# Side-chain requirements of a minibinder against a bacterial dUTPase

A protein surface built from strands and loops poses a mixed chemical problem. A partner gains from covering its nonpolar side chains, but must compensate any polar groups that it deprives of water. This problem was examined for a helical, 94-residue minibinder against deoxyuridine 5'-triphosphate nucleotidohydrolase (dUTPase) from Candidatus Pelagibacterales. None of the binders was made or assayed; all structures and binding effects were computed.

Target sequence: MVKVLLKKLDSSVELPSYKTDGASGMDLMAFIKEPINLKPYTSCMVPTGISLAFSGEFEIQIRPRSGLAAKSSISVLNTPGTIDSDYRGEIKVILYNHGSNDFLINNKDRIAQMVLTPVVKIDLEETDDLPNTVRGKGGFGSTGK

Starting binder sequence: GREGAEEYLSLLRELREAIEEEGDDEVIEEAYRKVEEAQALVAENEELRELMKKKFIVLQIYMMAKPKSEEEREEAMEAVDRLIEGTEEVLANQ

Predicted complex (target, then binder):
């Protein structure tokens, strides 16, 4: 378990949780004062009423819920929606409706999931030559002549 | 139709002005919300649909940025400019 600090922006906001022991993400819930009717082929930004703080060794990824994608053709438009460890603003989810039907979003609906993921920073070293490999420059079916 | 595309274009220009003038977050967010709601007026046009899918990501990231950087503001203005140009092309072809 990695500690993540959570600030509720409103006392009515409920804490996310893992639904099962094997779940890789926590469901994010909408925090909206009135329902949003998401029209076909449009996107909207849905607030969640929470802000997070966590170690710079990690990022949060905003990922779609498979049920919404499969049943309602709803995706997280910018998935994986990366939340950097130094972001302190409200977490908002960008939903897109790929379907032909309106999709109604009510307060506290589970609209996405968040996944805490380790990040590894790159330290680049410029070189004129790369080490040799068996593959070398041959990729694209170069062996399949 | 034409009337929907003209309304969308008007709202895009208001959003561009709000971003360019570095308005309060609330002013920019309200202008953005109007544009977001107006997507349905033009979503039947496949070229605009694809453009909105790409450029709205940029705008939505900008709305979430706190504080907002000059680079992020310039990227957001470019995204709005592309949407304006795309909408103007639709109007010119009707």
């Amino acid at each position: 378990m990695v500690k993540v600090l959570l600030k509720k922006l409103d006392s009515s906001v409920e804490l996310p949780s893992y639904k099962t022991d094997g779940a890789s993400g926590m469901d994010l819930m909408a925090f909206i004062k009135e329902p949003i009717n998401l029209k076909p082929y449009t996107s909207c930004m849905v607030p969640t009423g929470i802000s997070l703080a966590f170690s710079g060794e990690f990022e949060i990824q905003i990922r779609p819920r498979s049920g919404l994608a499969a049943k309602s053709s709803i995706s997280v438009l910018n998935t994986p929606g990366t939340i950097d460890s130094d972001y302190r603003g409200e977490i908002k989810v960008i939903l897109y409706n790929h379907g032909s039907n309106d999709f109604l979003i009510n307060n506290k609906d589970r609209i996405a999931q968040m996944v805490l993921t380790p990040v590894v920073k790159i330290d680049l070293e410029e070189t004129d030559d790369l080490p040799n490999t068996v593959r070398g420059k041959g990729g694209f079916g170069s062996t399949g002549k | 139709g034409r009337e929907g595309a003209e309304e969308y274009l008007s709202l895009l220009r208001e959003l561009r002005e709000a971003i360019e003038e570095e308005g309060d977050d609330e002013v920019i967010e309200e202008a953005y919300r109007k544009v977001e709601e107006a997507q349905a007026l033009v979503a039947e046009n496949e070229e605009l649909r694809e453009l909105m899918k790409k450029k709205f990501i940029v705008l939505q990231i900008y709305m979430m940025a706190k504080p907002k950087s000059e680079e992020e503001r310039e990227e957001a203005m470019e995204a709005v400019d592309r949407l304006i140009e795309g909408t103007e092309e639709v109007l010119a072809n009707q």

Each candidate was compared with its parent, the best design up to that point. Target residues are identified as such, and all others belong to the binder.

## 1. Positions 49 and 64

Versus the parent, a candidate with leucine in place of both Arg49 and Met64 was predicted to bind worse. In the parent's third helix, Arg49 lay against target Tyr41, and Met64 against target Met45 and Lys92. Leucine may have lacked their reach, but no reliable pose was obtained.

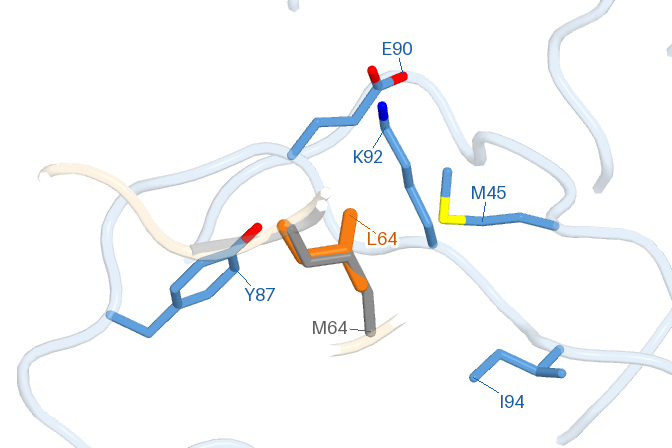
Leucine (orange) in place of Met64 (gray), overlaid on the parent's pose, with target Met45, Lys92 and Ile94 (blue). Dashes in these pictures mark polar contacts in a single prediction; some don't hold up in repeat predictions, and the text doesn't count them.

## 2. Positions 49 and 60

In models of the complex, histidine in place of Arg49 with leucine in place of Gln60 gave less favorable binding. Gln60 had hydrogen-bonded to target Ser43 and touched target Ile94. Leucine cannot form that bond, and histidine is shorter than arginine, although the new contacts remained uncertain.

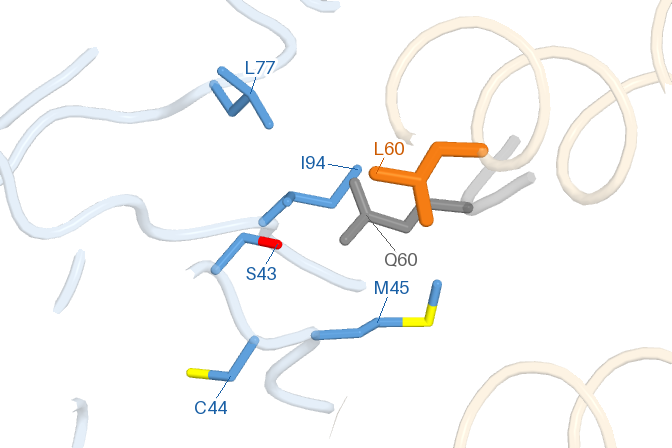
Leucine in place of Gln60, with target Ser43 and Ile94.

## 3. Positions 32 and 40

With leucine in place of Tyr32 and serine in place of Ala40, the binder was expected to be a looser partner. In the second helix, Tyr32 had grazed target Met45, while Ala40 rested on target Lys39. These modest contacts offered no clear explanation, and the candidate could not be placed confidently.

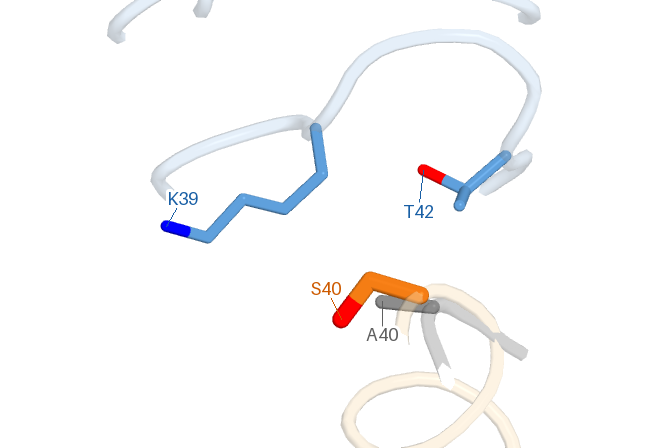
Serine in place of Ala40, with target Lys39 and Thr42.

## 4. Positions 57 and 64

Glutamate in place of Ile57 and aspartate in place of Met64 made predicted binding weaker. The original side chains had covered target Leu77 and Met45, respectively. No dependable pose emerged, but burying carboxylates against such nonpolar groups would probably be costly.

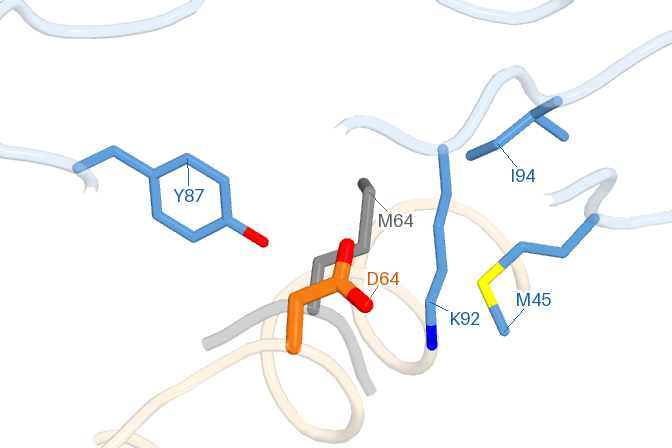
Aspartate in place of Met64, with target Met45 and Lys92.

## 5. Positions 36 and 57

For tryptophan in place of Glu36 with methionine in place of Ile57, the prediction was a fall in binding. Glu36 had contacted target Ser43 and Cys44 and hydrogen-bonded to the backbone of target Met45. A bulky indole seemed unlikely to reproduce this arrangement, although its placement was unresolved.

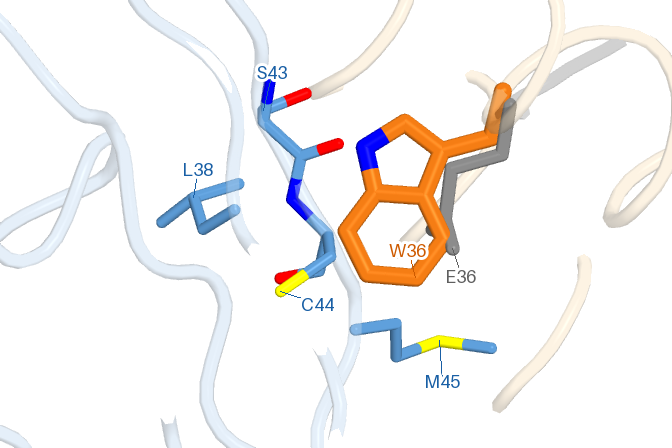
Tryptophan in place of Glu36, overlaid on the parent's pose, with target Ser43, Cys44 and Met45.

## 6. Positions 49 and 53

Relative to the parent, leucine in place of Arg49 with isoleucine in place of Lys53 worsened computed binding. Lys53 had lain against target Leu77 and Tyr96. The pose was uncertain, but both replacements removed length and positive charge, either of which may have mattered.

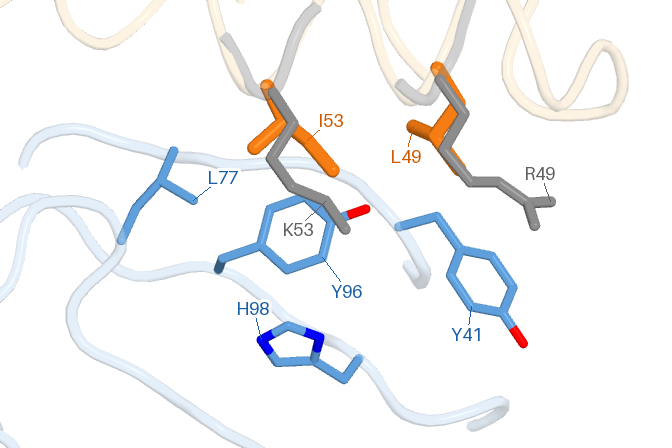
Isoleucine in place of Lys53 and leucine in place of Arg49, overlaid on the parent's pose, with target Tyr41, Leu77 and Tyr96.

## 7. Position 57

In the modelled complex, the candidate with leucine in place of Ile57 bound more favorably than the parent. Leucine kept the contact with target Leu77 and added one with target Asn78. Because the two side chains are isomers, the gain probably reflected shape, with a branch farther from the backbone fitting this target loop better. This candidate became the parent.

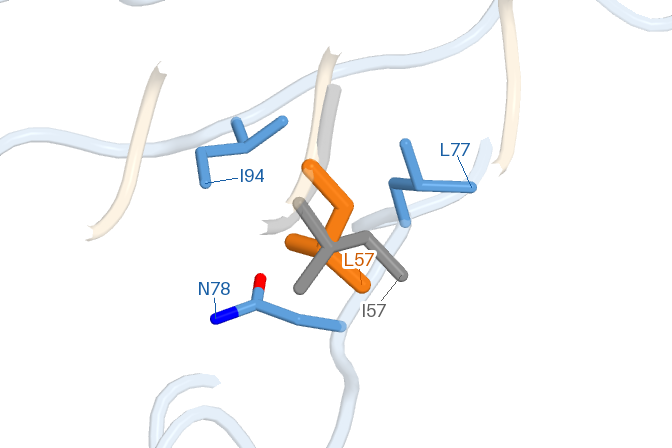
Leucine in place of Ile57, with target Leu77, Asn78 and Ile94.

## 8. Positions 39 and 60

Given leucine in place of Gln39 and phenylalanine in place of Gln60, the binder was predicted to be a far looser partner. Gln39 had touched target Thr42 and hydrogen-bonded to the backbone of target Ser43. No trustworthy pose was found, but neither new side chain could supply the bond its glutamine had made to that serine.

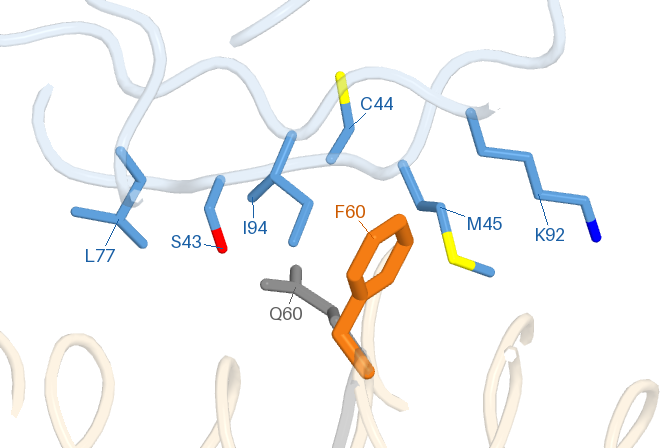
Phenylalanine in place of Gln60, overlaid on the parent's pose, with target Ser43, Met45 and Ile94.

## 9. Position 49

Tyrosine in place of Arg49 made computed binding much weaker. The complex was poorly defined, but this single replacement suggested that a rigid, neutral ring could not substitute for flexible, charged arginine beside target Tyr41.

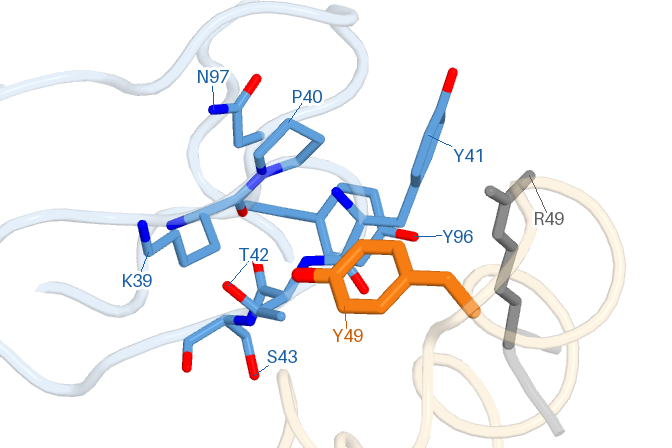
Tyrosine in place of Arg49, overlaid on the parent's pose, with target Tyr41 and Tyr96.

## 10. Positions 53 and 57

For glutamine in place of Lys53 with valine in place of Leu57, the prediction was a steep fall in binding. Both parent residues had met target Leu77. Shorter side chains may have left it uncovered, though no reliable structure showed this.

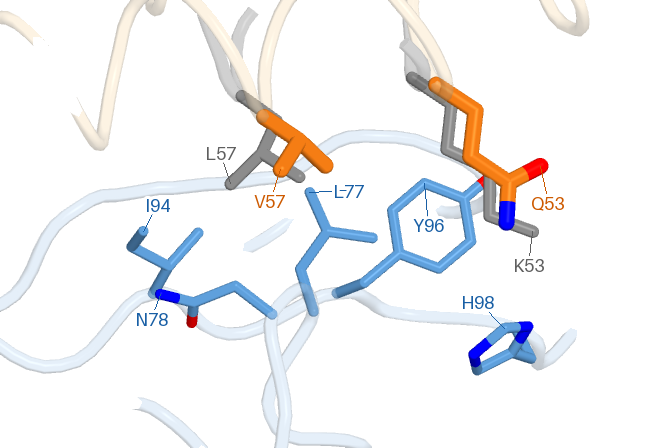
Glutamine in place of Lys53 and valine in place of Leu57, with target Leu77, Asn78 and Tyr96.

## 11. Positions 32 and 60

Versus the parent, a candidate with phenylalanine in place of both Tyr32 and Gln60 was predicted to bind better. Phe32 made no persistent target contact, whereas Phe60 spread across target Ser43, Cys44, Met45 and Ile94. Gln39 gained a second hydrogen bond to target Ser43, while Met63 loosened from target Met45 and Met64 lost contact with target Ile94.

The ring plausibly covered the strands while Gln39 satisfied the serine, which Leu39 could not have done in candidate 8. Neither replacement was examined alone, and both were carried forward.

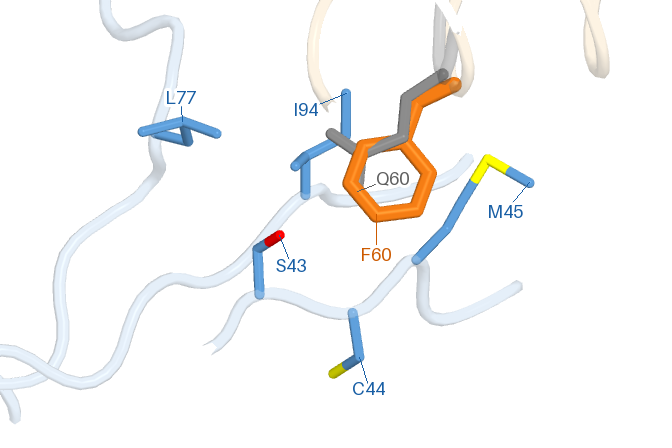
Phenylalanine in place of Gln60, with target Ser43, Cys44, Met45 and Ile94.

## 12. Positions 39 and 57

In models of the complex, asparagine in place of Gln39 with aspartate in place of Leu57 gave far less favorable binding. The geometry was uncertain. Asparagine may have been too short to keep both bonds to target Ser43, and aspartate introduced charge where leucine had met target Asn78.

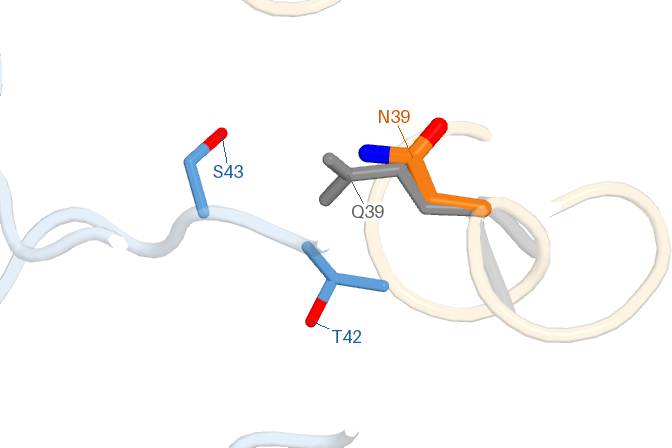
Asparagine in place of Gln39, overlaid on the parent's pose, with target Thr42 and Ser43.

## 13. Positions 39 and 43

With leucine in place of Gln39 and phenylalanine in place of Ala43, the binder was expected to be a much looser partner. Leucine could not retain the glutamine's hydrogen bonds, and a ring may have crowded target Tyr41, against which the loop residue Ala43 had rested. No convincing pose emerged.

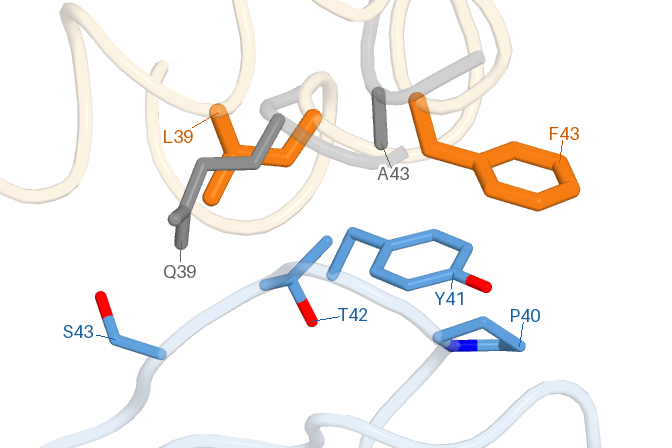
Leucine in place of Gln39 and phenylalanine in place of Ala43, overlaid on the parent's pose, with target Tyr41, Thr42 and Ser43.

## 14. Positions 53 and 63

Isoleucine in place of Lys53 and valine in place of Met63 made predicted binding far weaker. Met63 had only brushed target Met45, so losing lysine's reach to target Leu77 and Tyr96 seemed the likelier cause, although the new contacts were undetermined.

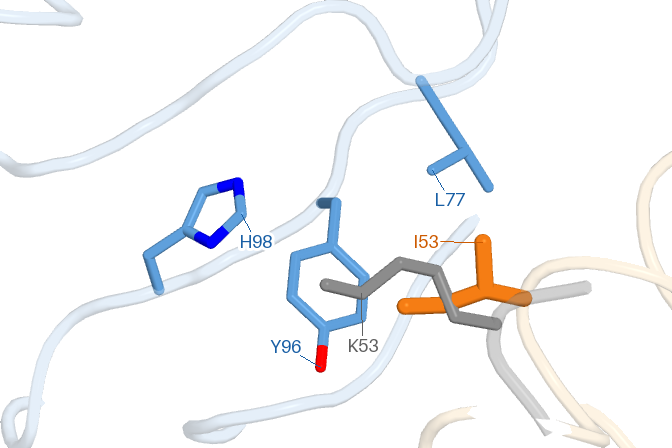
Isoleucine in place of Lys53, with target Leu77, Tyr96 and His98.

## 15. Positions 49 and 56

For tyrosine in place of Arg49 with threonine in place of Phe56, the prediction was sharply reduced binding. Phe56 had made only marginal contact with target Ser43. The candidate lacked a credible pose, and Tyr49, already unfavorable alone, may have sufficed to cause the loss.

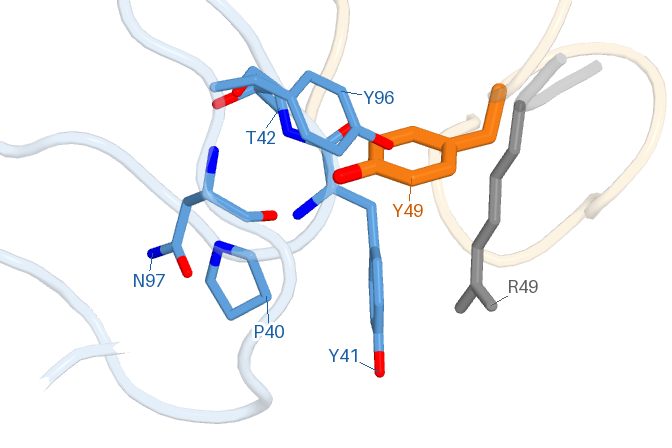
Tyrosine in place of Arg49, overlaid on the parent's pose, with target Pro40, Tyr41 and Tyr96.

## 16. Positions 43 and 53

Compared with the parent, leucine in place of Ala43 with arginine in place of Lys53 greatly worsened computed binding. Charge was conserved, so added bulk near target Tyr41, Leu77 or Tyr96 was a possible cause, but the binder could not be positioned reliably.

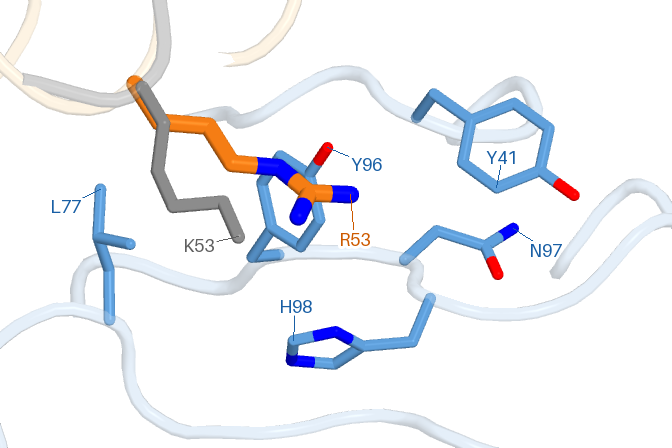
Arginine in place of Lys53, overlaid on the parent's pose, with target Tyr41, Leu77 and Tyr96.

## 17. Positions 56 and 61

In the modelled complex, the candidate with methionine in place of Phe56 and asparagine in place of Ile61 bound more favorably. Met56, like its predecessor, only skimmed target Ser43. Asn61 lightly touched target Ile94, where Ile61 had made no lasting contact. These peripheral contacts did not explain the gain. Both replacements passed into the new parent.

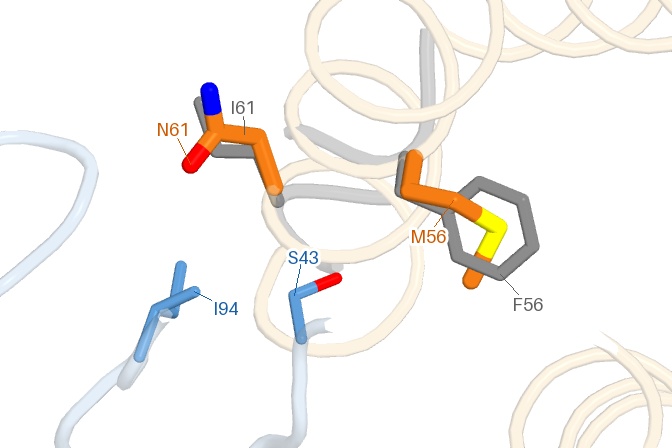
Methionine in place of Phe56 and asparagine in place of Ile61, with target Ser43 and Ile94.

## 18. Positions 57 and 64

Given asparagine in place of Leu57 and phenylalanine in place of Met64, the binder was predicted to be a far looser partner. Phe64 preserved the contacts with target Met45 and Lys92, but Asn57 merely grazed target Leu77, Asn78 and Ile94. Loss of leucine's close nonpolar packing was therefore the more plausible cause.

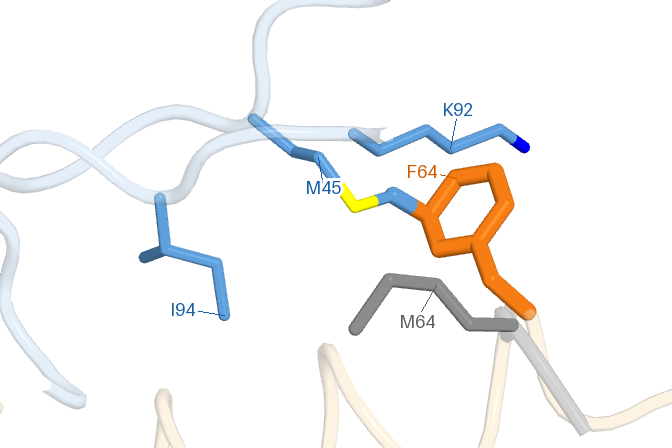
Phenylalanine in place of Met64, with target Met45, Lys92 and Ile94.

## 19. Positions 36 and 40

Alanine in place of Glu36 and methionine in place of Ala40 made computed binding much weaker. Met40 still met target Lys39, whereas Ala36 lost both the contact with target Cys44 and the hydrogen bond to the backbone of target Met45. That loss probably contributed, although it was not isolated.

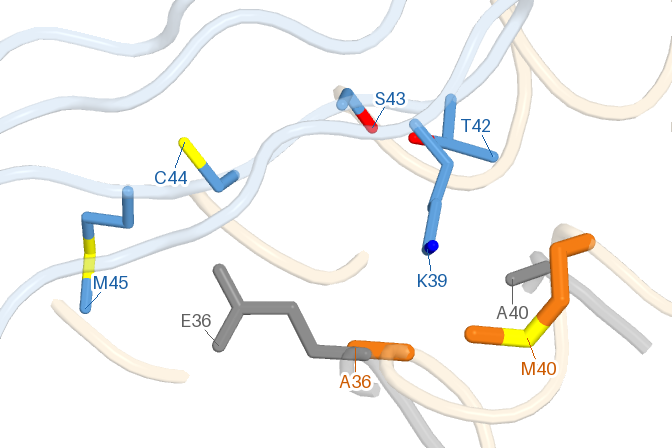
Methionine in place of Ala40 and alanine in place of Glu36, with target Lys39, Cys44 and Met45.

## The resulting design and the preferences of the site

Candidate 17 was the best overall and was predicted to bind far better than the start, with a confidently modelled interface. It carried Phe32, Met56, Leu57, Phe60 and Asn61.

Final binder sequence: GREGAEEYLSLLRELREAIEEEGDDEVIEEAFRKVEEAQALVAENEELRELMKKKMLVLFNYMMAKPKSEEEREEAMEAVDRLIEGTEEVLANQ

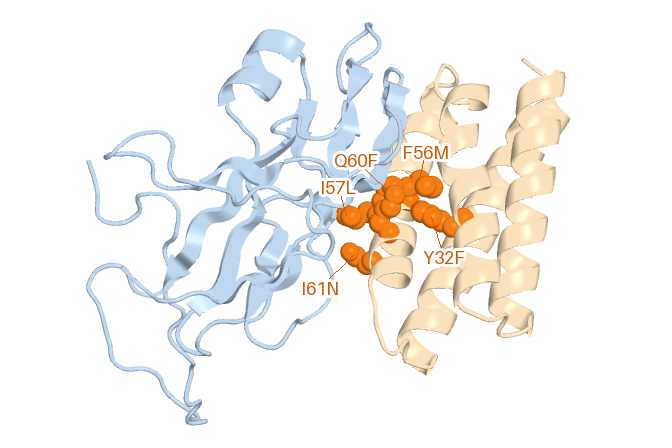
The final complex, with the target pale blue, the binder pale orange and side chains that differ from the start as orange spheres.

The predictions favored hydrogen bonding from the second helix to a target strand, with Glu36 reaching the backbone of target Met45 and Gln39 bonding twice to target Ser43. From the third helix they favored nonpolar packing: Leu57 against target Leu77 and Asn78, Met64 against target Met45 and Lys92, and, with Gln39 present, Phe60 across target Ser43 to Met45 and Ile94. Long, basic Arg49 and Lys53 met target Tyr41 and Tyr96, respectively, while small Ala40 and Ala43 fitted against target Lys39 and Tyr41.

The predictions disfavored candidates that removed the hydrogen-bonding groups at binder positions 36 or 39, enlarged Ala43, replaced Arg49, Lys53 or Met64, or put a polar or beta-branched residue at position 57. Only Leu57 and Tyr49 were assessed as single replacements, so the other preferences remain inferences from pairs.